Side-chain changes in a nanobody directed at a HEPN domain-containing protein

Target, a HEPN domain-containing protein from Hyphomicrobiales: MEWPLRVDSEPLVEPRTLGRDQLLKLAQEHFQHRFPSAQRALISAVSNKSKIADDIEWSKDTAFALHQAVEQAYSSVLLTLKNYGPPSHNLRFLRGLAEELDRRLVEAWPNDQQRFVSWFNTINEAYVKARYSKHYQISEEALSFLVERMQVLHALVKTVCEDHLARLGDETQDKL

Starting nanobody: EVQLVESGGGLVQAGGSLRLSCVASGITSLSVLMAWYRQPPGNERDWVATIITTKPTYADSVKGRFTVSRDNAKNTLYLQMNSLEPEDTATYYCWDSRRNIWGQGTLVTVSS

Predicted complex (target, then binder):
């Protein structure tokens, strides 16, 4: 060994224990990165939907953008609240995880009519089928309903994430 | 059947105040997200305020003058409107987001 290591007193840098201020910063960074991505996907979906009258194939692009708007919204919850980003495009799976973290998210998806449940399943299929299946179809009624529900989902997600960040901030102040 | 009924509208002088109520019937609880909209005469419906649980947000045109609140025990949503101006003249509607239902509206007229 050509150079002596520092063996006499302490590590060169002791591993820093993650404090609540670092947890808050990490959660804030996740929210600030992922939630705007969900909102941009919704903006893209609305733009795509406006083109359907010119070419019905824009319904597939609309459906794919709506899928991304849901996926990114749930990813925002999971990353912000738990620093957890599962590599999944399955909206039912992501929804289940997010709803377990905050039950207010259940209200984004009414289930009092079978067609509402069906339309959620249709958008869940869009990640693969809207890009690759010529048989994938989604009605304008379904798209209009889903755009409206996305606005509700994103408002709920924003509140859920901001409530968590505020709670982490309060816990940091209490420790100081 | 679920119904929303707005009340409290009327004629008021500029600078005055009104308190709107929206009572829900046929349900056990209001949605987590409730909102107020308004439709000025001859115009489109505009967003006014949203409340999620107890946390409100407001359109810029009403911020500082309007306060949205809820009483879950009474299944009632409120809108306190202060410092009213003629441009606040509209039919005001309550919206329950989970059920996607609207009330019939209550007319507010603000005279100069």
């Amino acid at each position: 060994m050509e150079w002596p290591l520092r063996v006499d007193s302490e590590p060169l840098v002791e591993p820093r224990t993650l404090g609540r201020d670092q947890l808050l910063k990490l959660a804030q960074e996740h929210f600030q990165h992922r939630f705007p991505s969900a909102q941009r996907a919704l903006i893209s979906a609305v733009s795509n939907k406006s083109k359907i009258a010119d070419d019905i194939e824009w319904s597939k692009d609309t459906a794919f953008a709506l899928h991304q708007a849901v996926e990114q919204a749930y990813s925002s919850v999971l990353l912000t609240l738990k620093n957890y980003g599962p590599p999944s495009h399955n909206l039912r799976f992501l929804r289940g995880l997010a709803e377990e973290l905050d039950r207010r998210l259940v209200e984004a998806w009414p289930n009092d009519q079978q067609r509402f449940v069906s339309w959620f399943n249709t958008i869940n299929e869009a990640y693969v089928k809207a890009r690759y299946s010529k048989h994938y179809q989604i009605s304008e009624e379904a798209l209009s309903f889903l755009v409206e529900r996305m606005q509700v989902l994103h408002a709920l997600v924003k509140t859920v994430c901001e409530d968590h960040l505020a709670r982490l901030g309060d816990e940091t102040q209490d420790k100081l | 059947e679920v119904q929303l009924v707005e009340s409290g509208g009327g004629l008021v002088q500029a600078g005055g105040s009104l308190r709107l109520s929206c009572v829900a019937s046929g349900i056990t609880s209001l949605s987590v997200l409730m909102a107020w909209y308004r439709q000025p005469p001859g115009n489109e419906r505009d967003w006014v305020a949203t409340i999620i649980t107890t946390k409100p947000t407001y359109a810029d045109s009403v911020k500082g003058r309007f306060t949205v609140s809820r009483d879950n025990a009474k299944n009632t949503l409120y809108l306190q409107m202060n410092s009213l101006e003629p441009e606040d003249t509209a039919t005001y509607y309550c919206w329950d987001s989970r059920r996607n239902i609207w009330g019939q509206g209550t007319l507010v007229t603000v005279s100069s």

The site was largely helical, with target Val152, Ala155 and Thr159 lying among charged residues such as Glu107, Glu148, Arg149 and Asp163. All three of the nanobody's complementarity-determining loops (CDRs) reached it. Numbering is sequential along each chain, with no antibody scheme applied. Changed residues belong to the nanobody, and the partners they touch belong to the target. The structures were computed, so every effect on binding is a prediction rather than a measurement.

Variant 1 introduced Lys55→His in CDR2 and Asn100→Met in CDR3. Lys55 had formed a salt bridge with target Asp163, and Asn100 a hydrogen bond with Glu148. Our model suggested that the pair greatly enhanced recognition, and it became the current lead. His55 hydrogen-bonded to Asp163 and touched Thr159, while Met100 lay against Pro110, Phe116, Phe145 and Arg149. Covering that largely nonpolar patch plausibly helped, although neither change was tested alone.

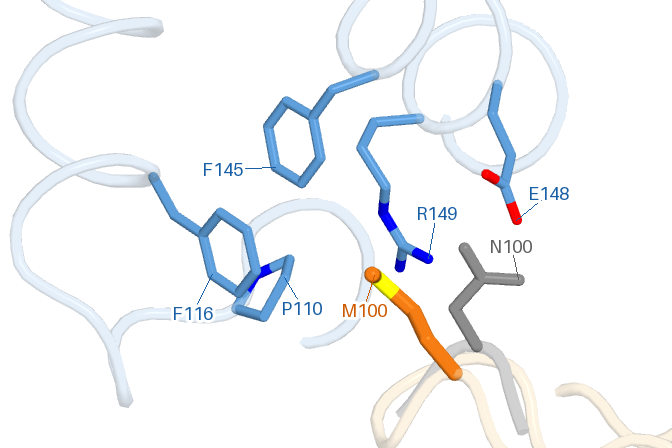
Asn100→Met beside target Pro110, Phe116, Phe145, Glu148 and Arg149, with the old side chain gray, the new one orange and target residues blue. Each close-up shows one of several predicted models, with close polar atoms joined by dashes; the text goes by what most predictions agree on, which may be fewer bonds.

Variant 2 combined Leu33→Asn in CDR1 with Ser97→Asn in CDR3. Both old residues had touched target Val152, and the Ser97 backbone had hydrogen-bonded to Arg149. With these changes, we predicted much looser binding. No reliable pose emerged, perhaps because polar amides made poor partners for the valine.

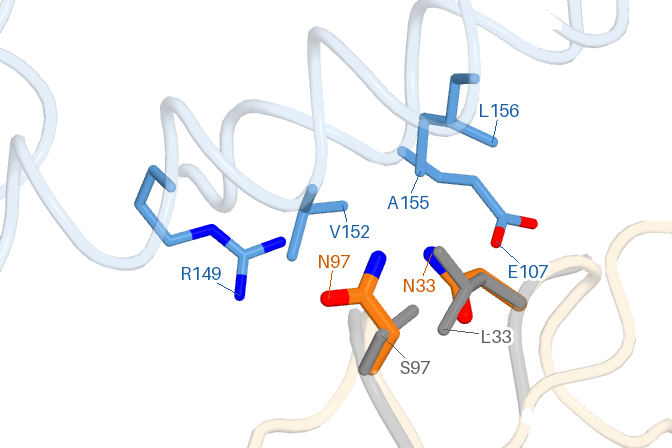
Ser97→Asn and Leu33→Asn, overlaid on the earlier pose near target Arg149, Val152 and Leu156.

Variant 3 carried Ser31→Gly in CDR1 and Ile52→Val in CDR2. Ser31 had only grazed target Glu107, whereas Ile52 had rested on Ala155, Leu156 and Thr159. For this variant, the modeled interface bound better, making it the current lead. Both new residues kept their predecessors' contacts. Nanobody Val32 now reached Leu156, while the Leu33 backbone and Ser97 gained hydrogen bonds to Glu107. The smaller residues may have let the loops settle closer.

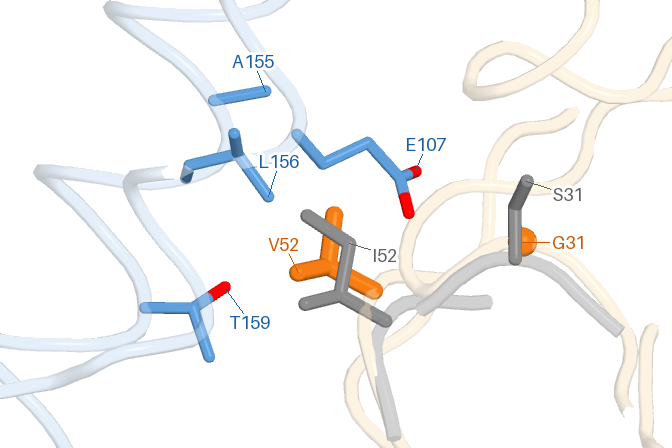
Ile52→Val and Ser31→Gly with target Glu107, Ala155, Leu156 and Thr159.

Variant 4 made Arg98→Lys and Met100→Glu in CDR3. Arg98 had leaned on target Glu107, and Met100 on the patch around Phe116. The model suggested that these changes severely hindered recognition. It found no dependable pose, but a carboxylate would be costly to bury against proline and phenylalanine rings.

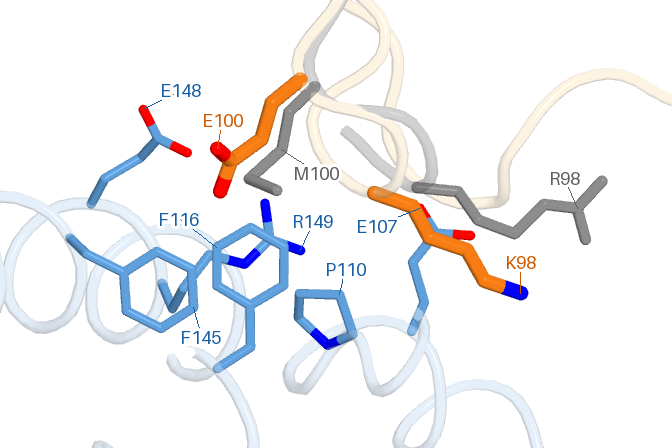
Met100→Glu and Arg98→Lys, overlaid on the earlier pose near target Glu107, Pro110, Phe116 and Phe145.

Variant 5 joined His55→Asn with Trp95→Val and Arg98→Lys in CDR3. The old residues had contacted target Thr159 and Asp163, Glu148 and Val152, and Glu107, respectively. On introducing these changes, we predicted tighter binding, and the variant became the current lead. The pose shifted: Asn55 hydrogen-bonded to Lys158, Thr159 and Glu162, Lys98 formed a salt bridge with Glu107, and Val95 made no lasting contact. Nanobody Val32 left Arg104 and Glu107, but Leu33 gained packing against Glu107 and Leu156, and Tyr37 against Glu148. An amide, which both donates and accepts hydrogen bonds, probably suited the mixed charges near position 55. Lys98 was tolerated here, pointing to Glu100 as the likelier problem in variant 4.

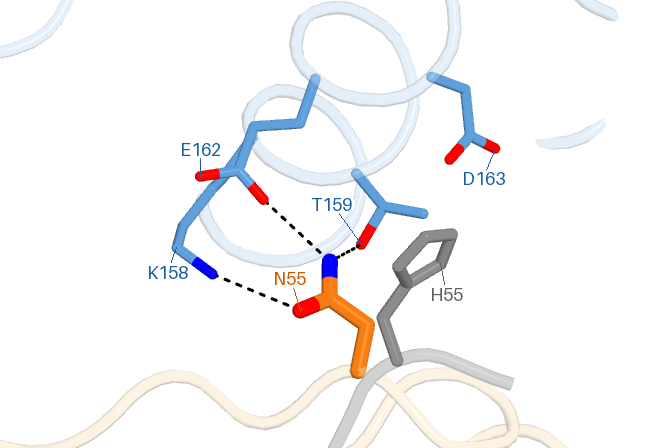
His55→Asn with target Lys158, Thr159, Glu162 and Asp163.

Variant 6 introduced Val52→Gly and Met100→Gln. Val52 had covered target Ala155, Leu156 and Thr159, and Met100 had covered Pro110 and Phe116. The interface was predicted to bind far worse, with no trustworthy pose. Deleting one side chain and making the other polar probably weakened both nonpolar patches.

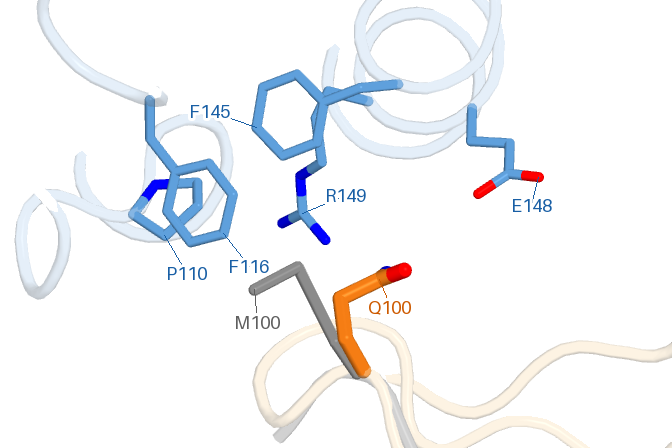
Met100→Gln, overlaid on the earlier pose near target Pro110, Phe116 and Phe145.

Variant 7 paired Asn55→Val with Ser97→Asp. Asn55 had hydrogen-bonded to target Lys158, Thr159 and Glu162, and the Ser97 backbone to Arg149. Our model indicated sharply poorer recognition and could not place the nanobody reliably. Valine's side chain cannot form hydrogen bonds, and aspartate may have been repelled by nearby Glu107.

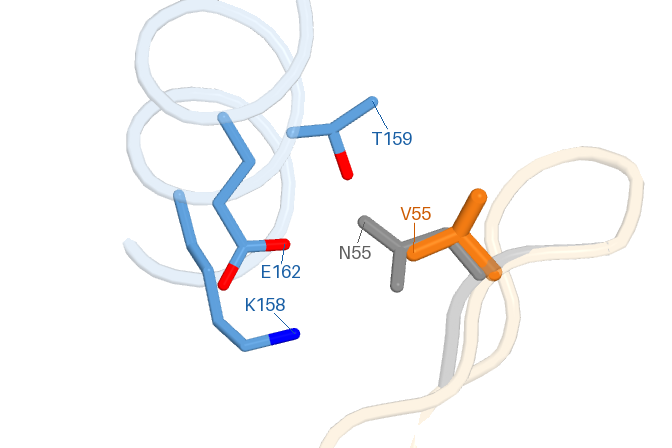
Asn55→Val, overlaid on the earlier pose near target Lys158, Thr159 and Glu162.

Variant 8 carried Leu33→Val, Lys98→Leu and Met100→Arg. Leu33 had spanned target Glu107, Val152 and Leu156, Lys98 had paired with Glu107, and Met100 had touched Pro110 and Phe116. With these changes, we expected much looser binding. Val33 hardly reached Val152 and Leu156, and Leu98 touched Glu107 without a salt bridge. Arg100 kept Phe116 and formed a salt bridge with Asp112, which apparently could not offset the losses.

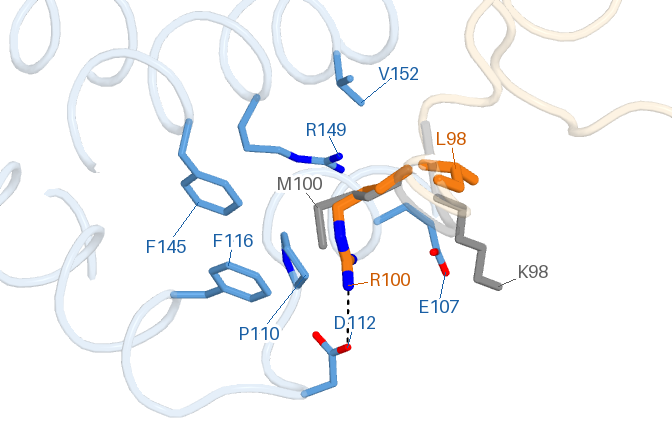
Met100→Arg and Lys98→Leu with target Glu107, Pro110, Asp112 and Phe116.

Variant 9 altered CDR2 with Thr50→Arg, Val52→His and Pro56→Met. Thr50 and Val52 had shared target Ala155, and the Pro56 backbone had hydrogen-bonded to Lys158. For this variant, predicted binding was far worse, and the pose was unresolved. Larger side chains may have crowded the helix, and losing proline may have loosened the loop.

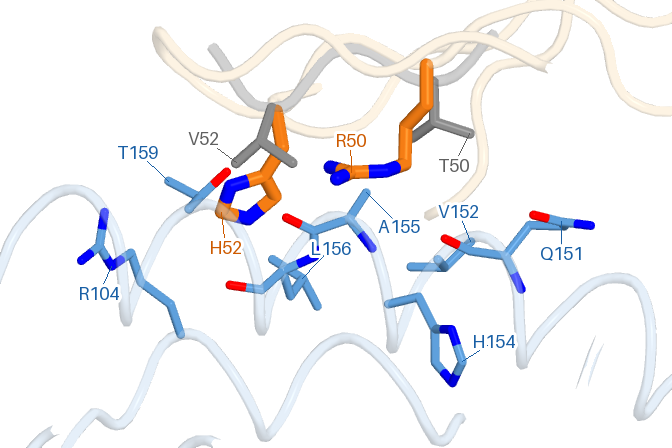
Val52→His and Thr50→Arg, overlaid on the earlier pose near target Gln151, Ala155, Leu156 and Thr159.

Variant 10 combined Thr57→Tyr in CDR2 with Ser97→Asp and Met100→Val. The old residues had met target Lys158, Arg149 and the Pro110–Phe116 patch, respectively. The model suggested that recognition was strongly hindered and gave no credible pose. Asp97 was shared with variant 7, which made it a suspect, although tyrosine's bulk or valine's short reach could also have mattered.

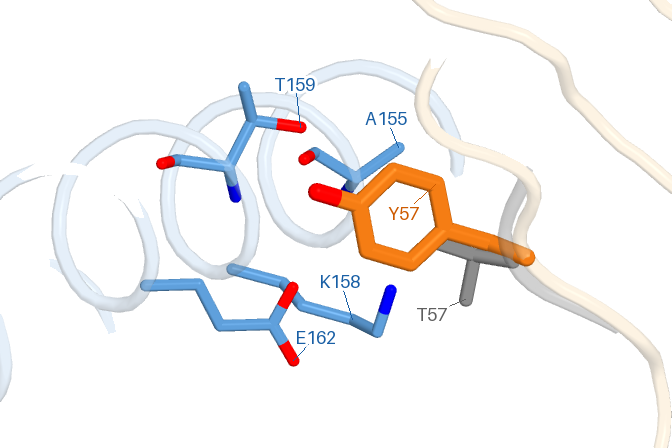
Thr57→Tyr, overlaid on the earlier pose near target Ala155, Lys158, Thr159 and Glu162.

Variant 11 made Leu33→Glu and Thr57→Val. Leu33 had rested on target Glu107, Val152 and Leu156, and Thr57 on Lys158. Introducing the pair gave much looser predicted binding. The nanobody adopted a different pose, with Glu33 forming a salt bridge to Arg131 and a hydrogen bond to Tyr132, and Val57 touching Val128 and Lys129. The original site, nonpolar with an acidic neighbor, probably disfavored glutamate.

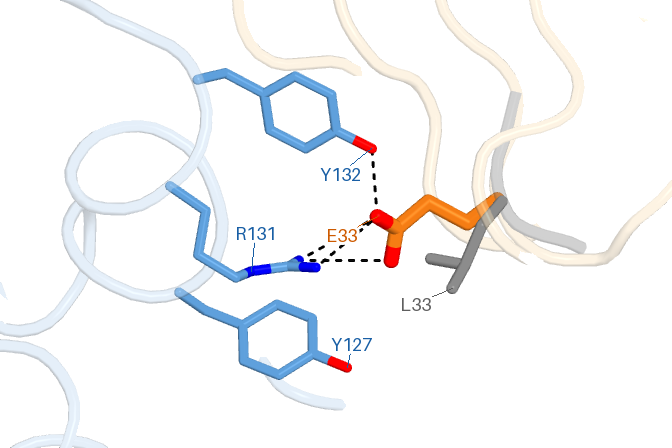
Leu33→Glu near target Tyr127, Arg131 and Tyr132, with the earlier nanobody overlaid on the new pose.

Variant 12 introduced Leu33→Gly, Thr50→Asp and Asn55→Ser. Leu33 had covered target Val152 and Leu156, Thr50 had touched Ala155, and Asn55 had bonded to Lys158, Thr159 and Glu162. This interface was computed to bind far worse and had no well-defined pose. Lost packing, a charge beside Ala155 and serine's shorter reach were all plausible causes.

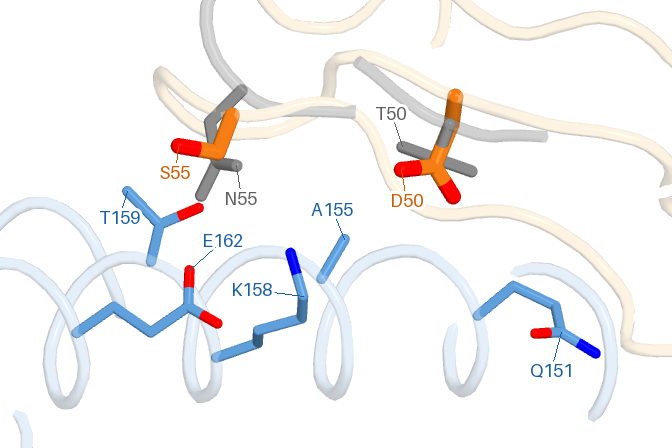
Asn55→Ser and Thr50→Asp, overlaid on the earlier pose near target Ala155, Lys158, Thr159 and Glu162.

Variant 13 paired Asn55→Lys with Met100→Ile. Asn55 had bonded to target Lys158, Thr159 and Glu162, while Met100 had lain on Pro110 and Phe116. Our model suggested that the pair hindered recognition. Ile100 preserved the methionine's contacts, but Lys55 traded the hydrogen bonds for a salt bridge with Asp163, and nanobody Thr57 lost Lys158. The weaker hold around Lys158 seemed the likelier cause.

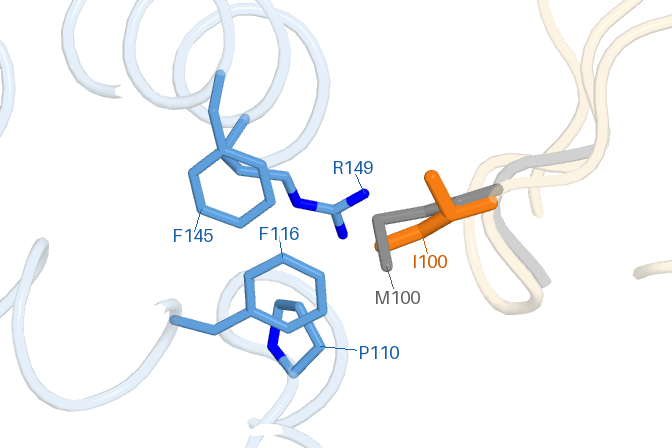
Met100→Ile with target Pro110, Phe116, Phe145 and Arg149.

Variant 14 carried Leu33→Ile, Thr50→Ala and Pro56→Leu. Leu33 had contacted target Glu107, Val152 and Leu156, Thr50 had met Ala155, and the Pro56 backbone had bonded to Lys158. With these changes, we predicted much looser binding. Ile33 kept leucine's partners, but Ala50 lost steady contact and Leu56 only brushed Lys158. Nanobody Asn55 now touched Thr159 without a hydrogen bond, while Met100 gained Phe145. A poorer CDR2 fit probably outweighed that gain.

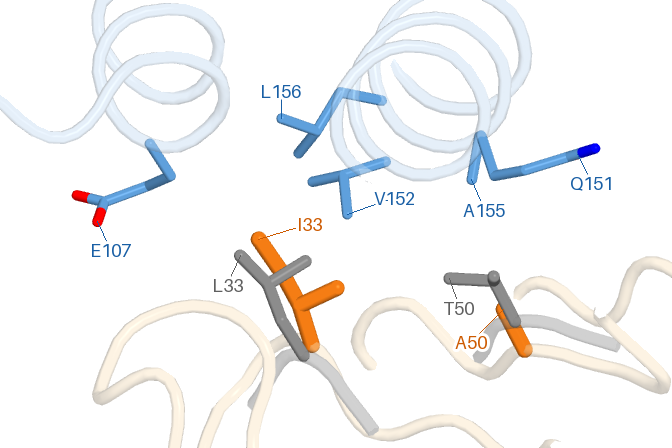
Leu33→Ile and Thr50→Ala with target Glu107, Val152, Ala155 and Leu156.

Variant 15 combined Val52→Met with Asn55→Thr. Val52 had sat against target Ala155, Leu156 and Thr159, near the hydrogen bonds from Asn55 to Lys158, Thr159 and Glu162. The modeled interface bound far worse, and no convincing pose was found. Methionine may have been too long, and threonine too short to replace the amide.

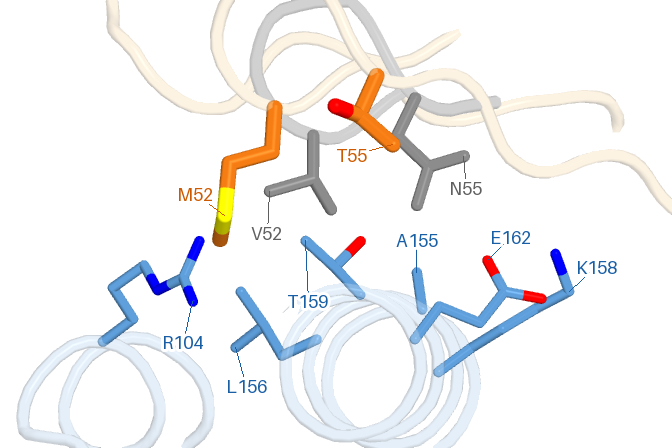
Val52→Met and Asn55→Thr, overlaid on the earlier pose near target Leu156, Lys158, Thr159 and Glu162.

Variant 16 made Leu33→Ile, Thr50→Val and Val52→Tyr. Leu33 had touched target Glu107, Val152 and Leu156, Thr50 had touched Ala155, and Val52 had covered Ala155, Leu156 and Thr159. The model suggested greatly impaired recognition. Val50 kept Ala155, but Ile33 lost Glu107, and Tyr52 exchanged Ala155 for Arg104. The ring may have been too bulky to sit closely on the helix.

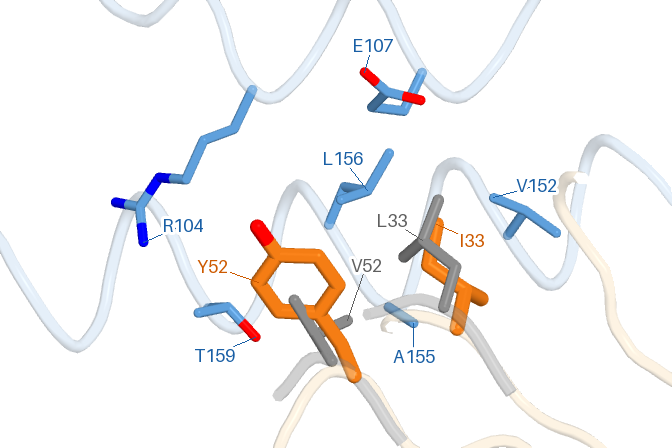
Val52→Tyr and Leu33→Ile with target Arg104, Glu107, Val152, Ala155 and Leu156.

Variant 17 introduced Val52→Ile and Pro56→Leu. Val52 had rested on target Ala155, Leu156 and Thr159, and the Pro56 backbone had bonded to Lys158. With this pair, we expected much looser binding. Ile52 lost Thr159, and Leu56 scarcely met Lys158. Nanobody Leu33 lost Leu156 and Asn55 lost its bond to Lys158, despite added packing of Asn55 on Thr159 and Met100 on Phe145. Because isoleucine had served in earlier leads, and Leu56 also appeared in variant 14, losing proline was the stronger suspect.

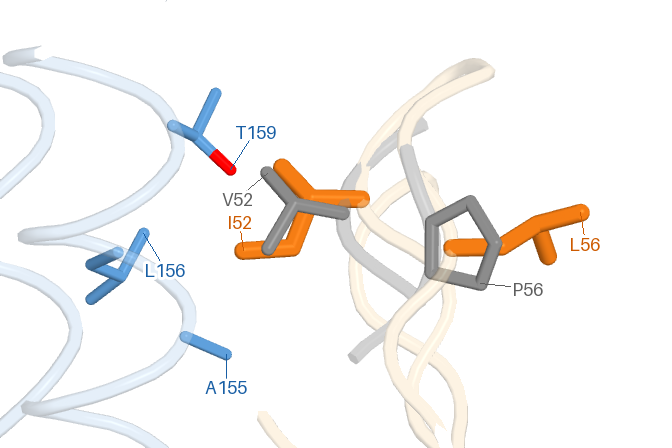
Val52→Ile and Pro56→Leu with target Ala155, Leu156 and Thr159.

Variant 5 was the best design overall, with a confidently modeled interface and far better predicted binding than the start. It carried Ser31→Gly, Ile52→Val, Lys55→Asn, Trp95→Val, Arg98→Lys and Asn100→Met.

Final nanobody: EVQLVESGGGLVQAGGSLRLSCVASGITSLGVLMAWYRQPPGNERDWVATIVTTNPTYADSVKGRFTVSRDNAKNTLYLQMNSLEPEDTATYYCVDSKRMIWGQGTLVTVSS

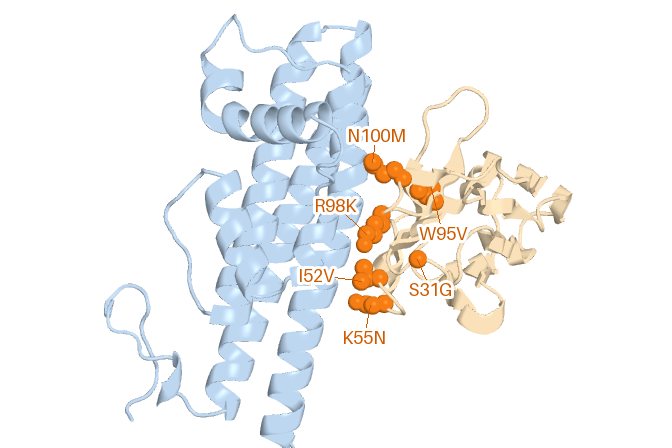
The whole final complex, with the target pale blue, the nanobody pale orange and side chains that differ from the start shown as orange spheres.

For this target, the predictions favor nonpolar packing bordered by well-placed polar groups, although changes were always made together and individual preferences remain inferences. The packing comes from nanobody Leu33 on target Val152 and Leu156, compact Thr50 and Val52 around Ala155, and Met100 on Pro110 and Phe116. At the borders, the predictions favor an amide at position 55 for target Lys158, Thr159 and Glu162, a positive charge at 98 for Glu107, and a small serine at 97, whose backbone meets Arg149. Pro56 and Thr57 support the contact with target Lys158, while framework Tyr37, Glu44 and Trp47 meet Glu148, Lys49 and Gln151, respectively. The predictions argue against polar or shortened side chains at 33, glycine or bulky residues at 52, charges at 50, 97 or 100, and replacing the proline at 56.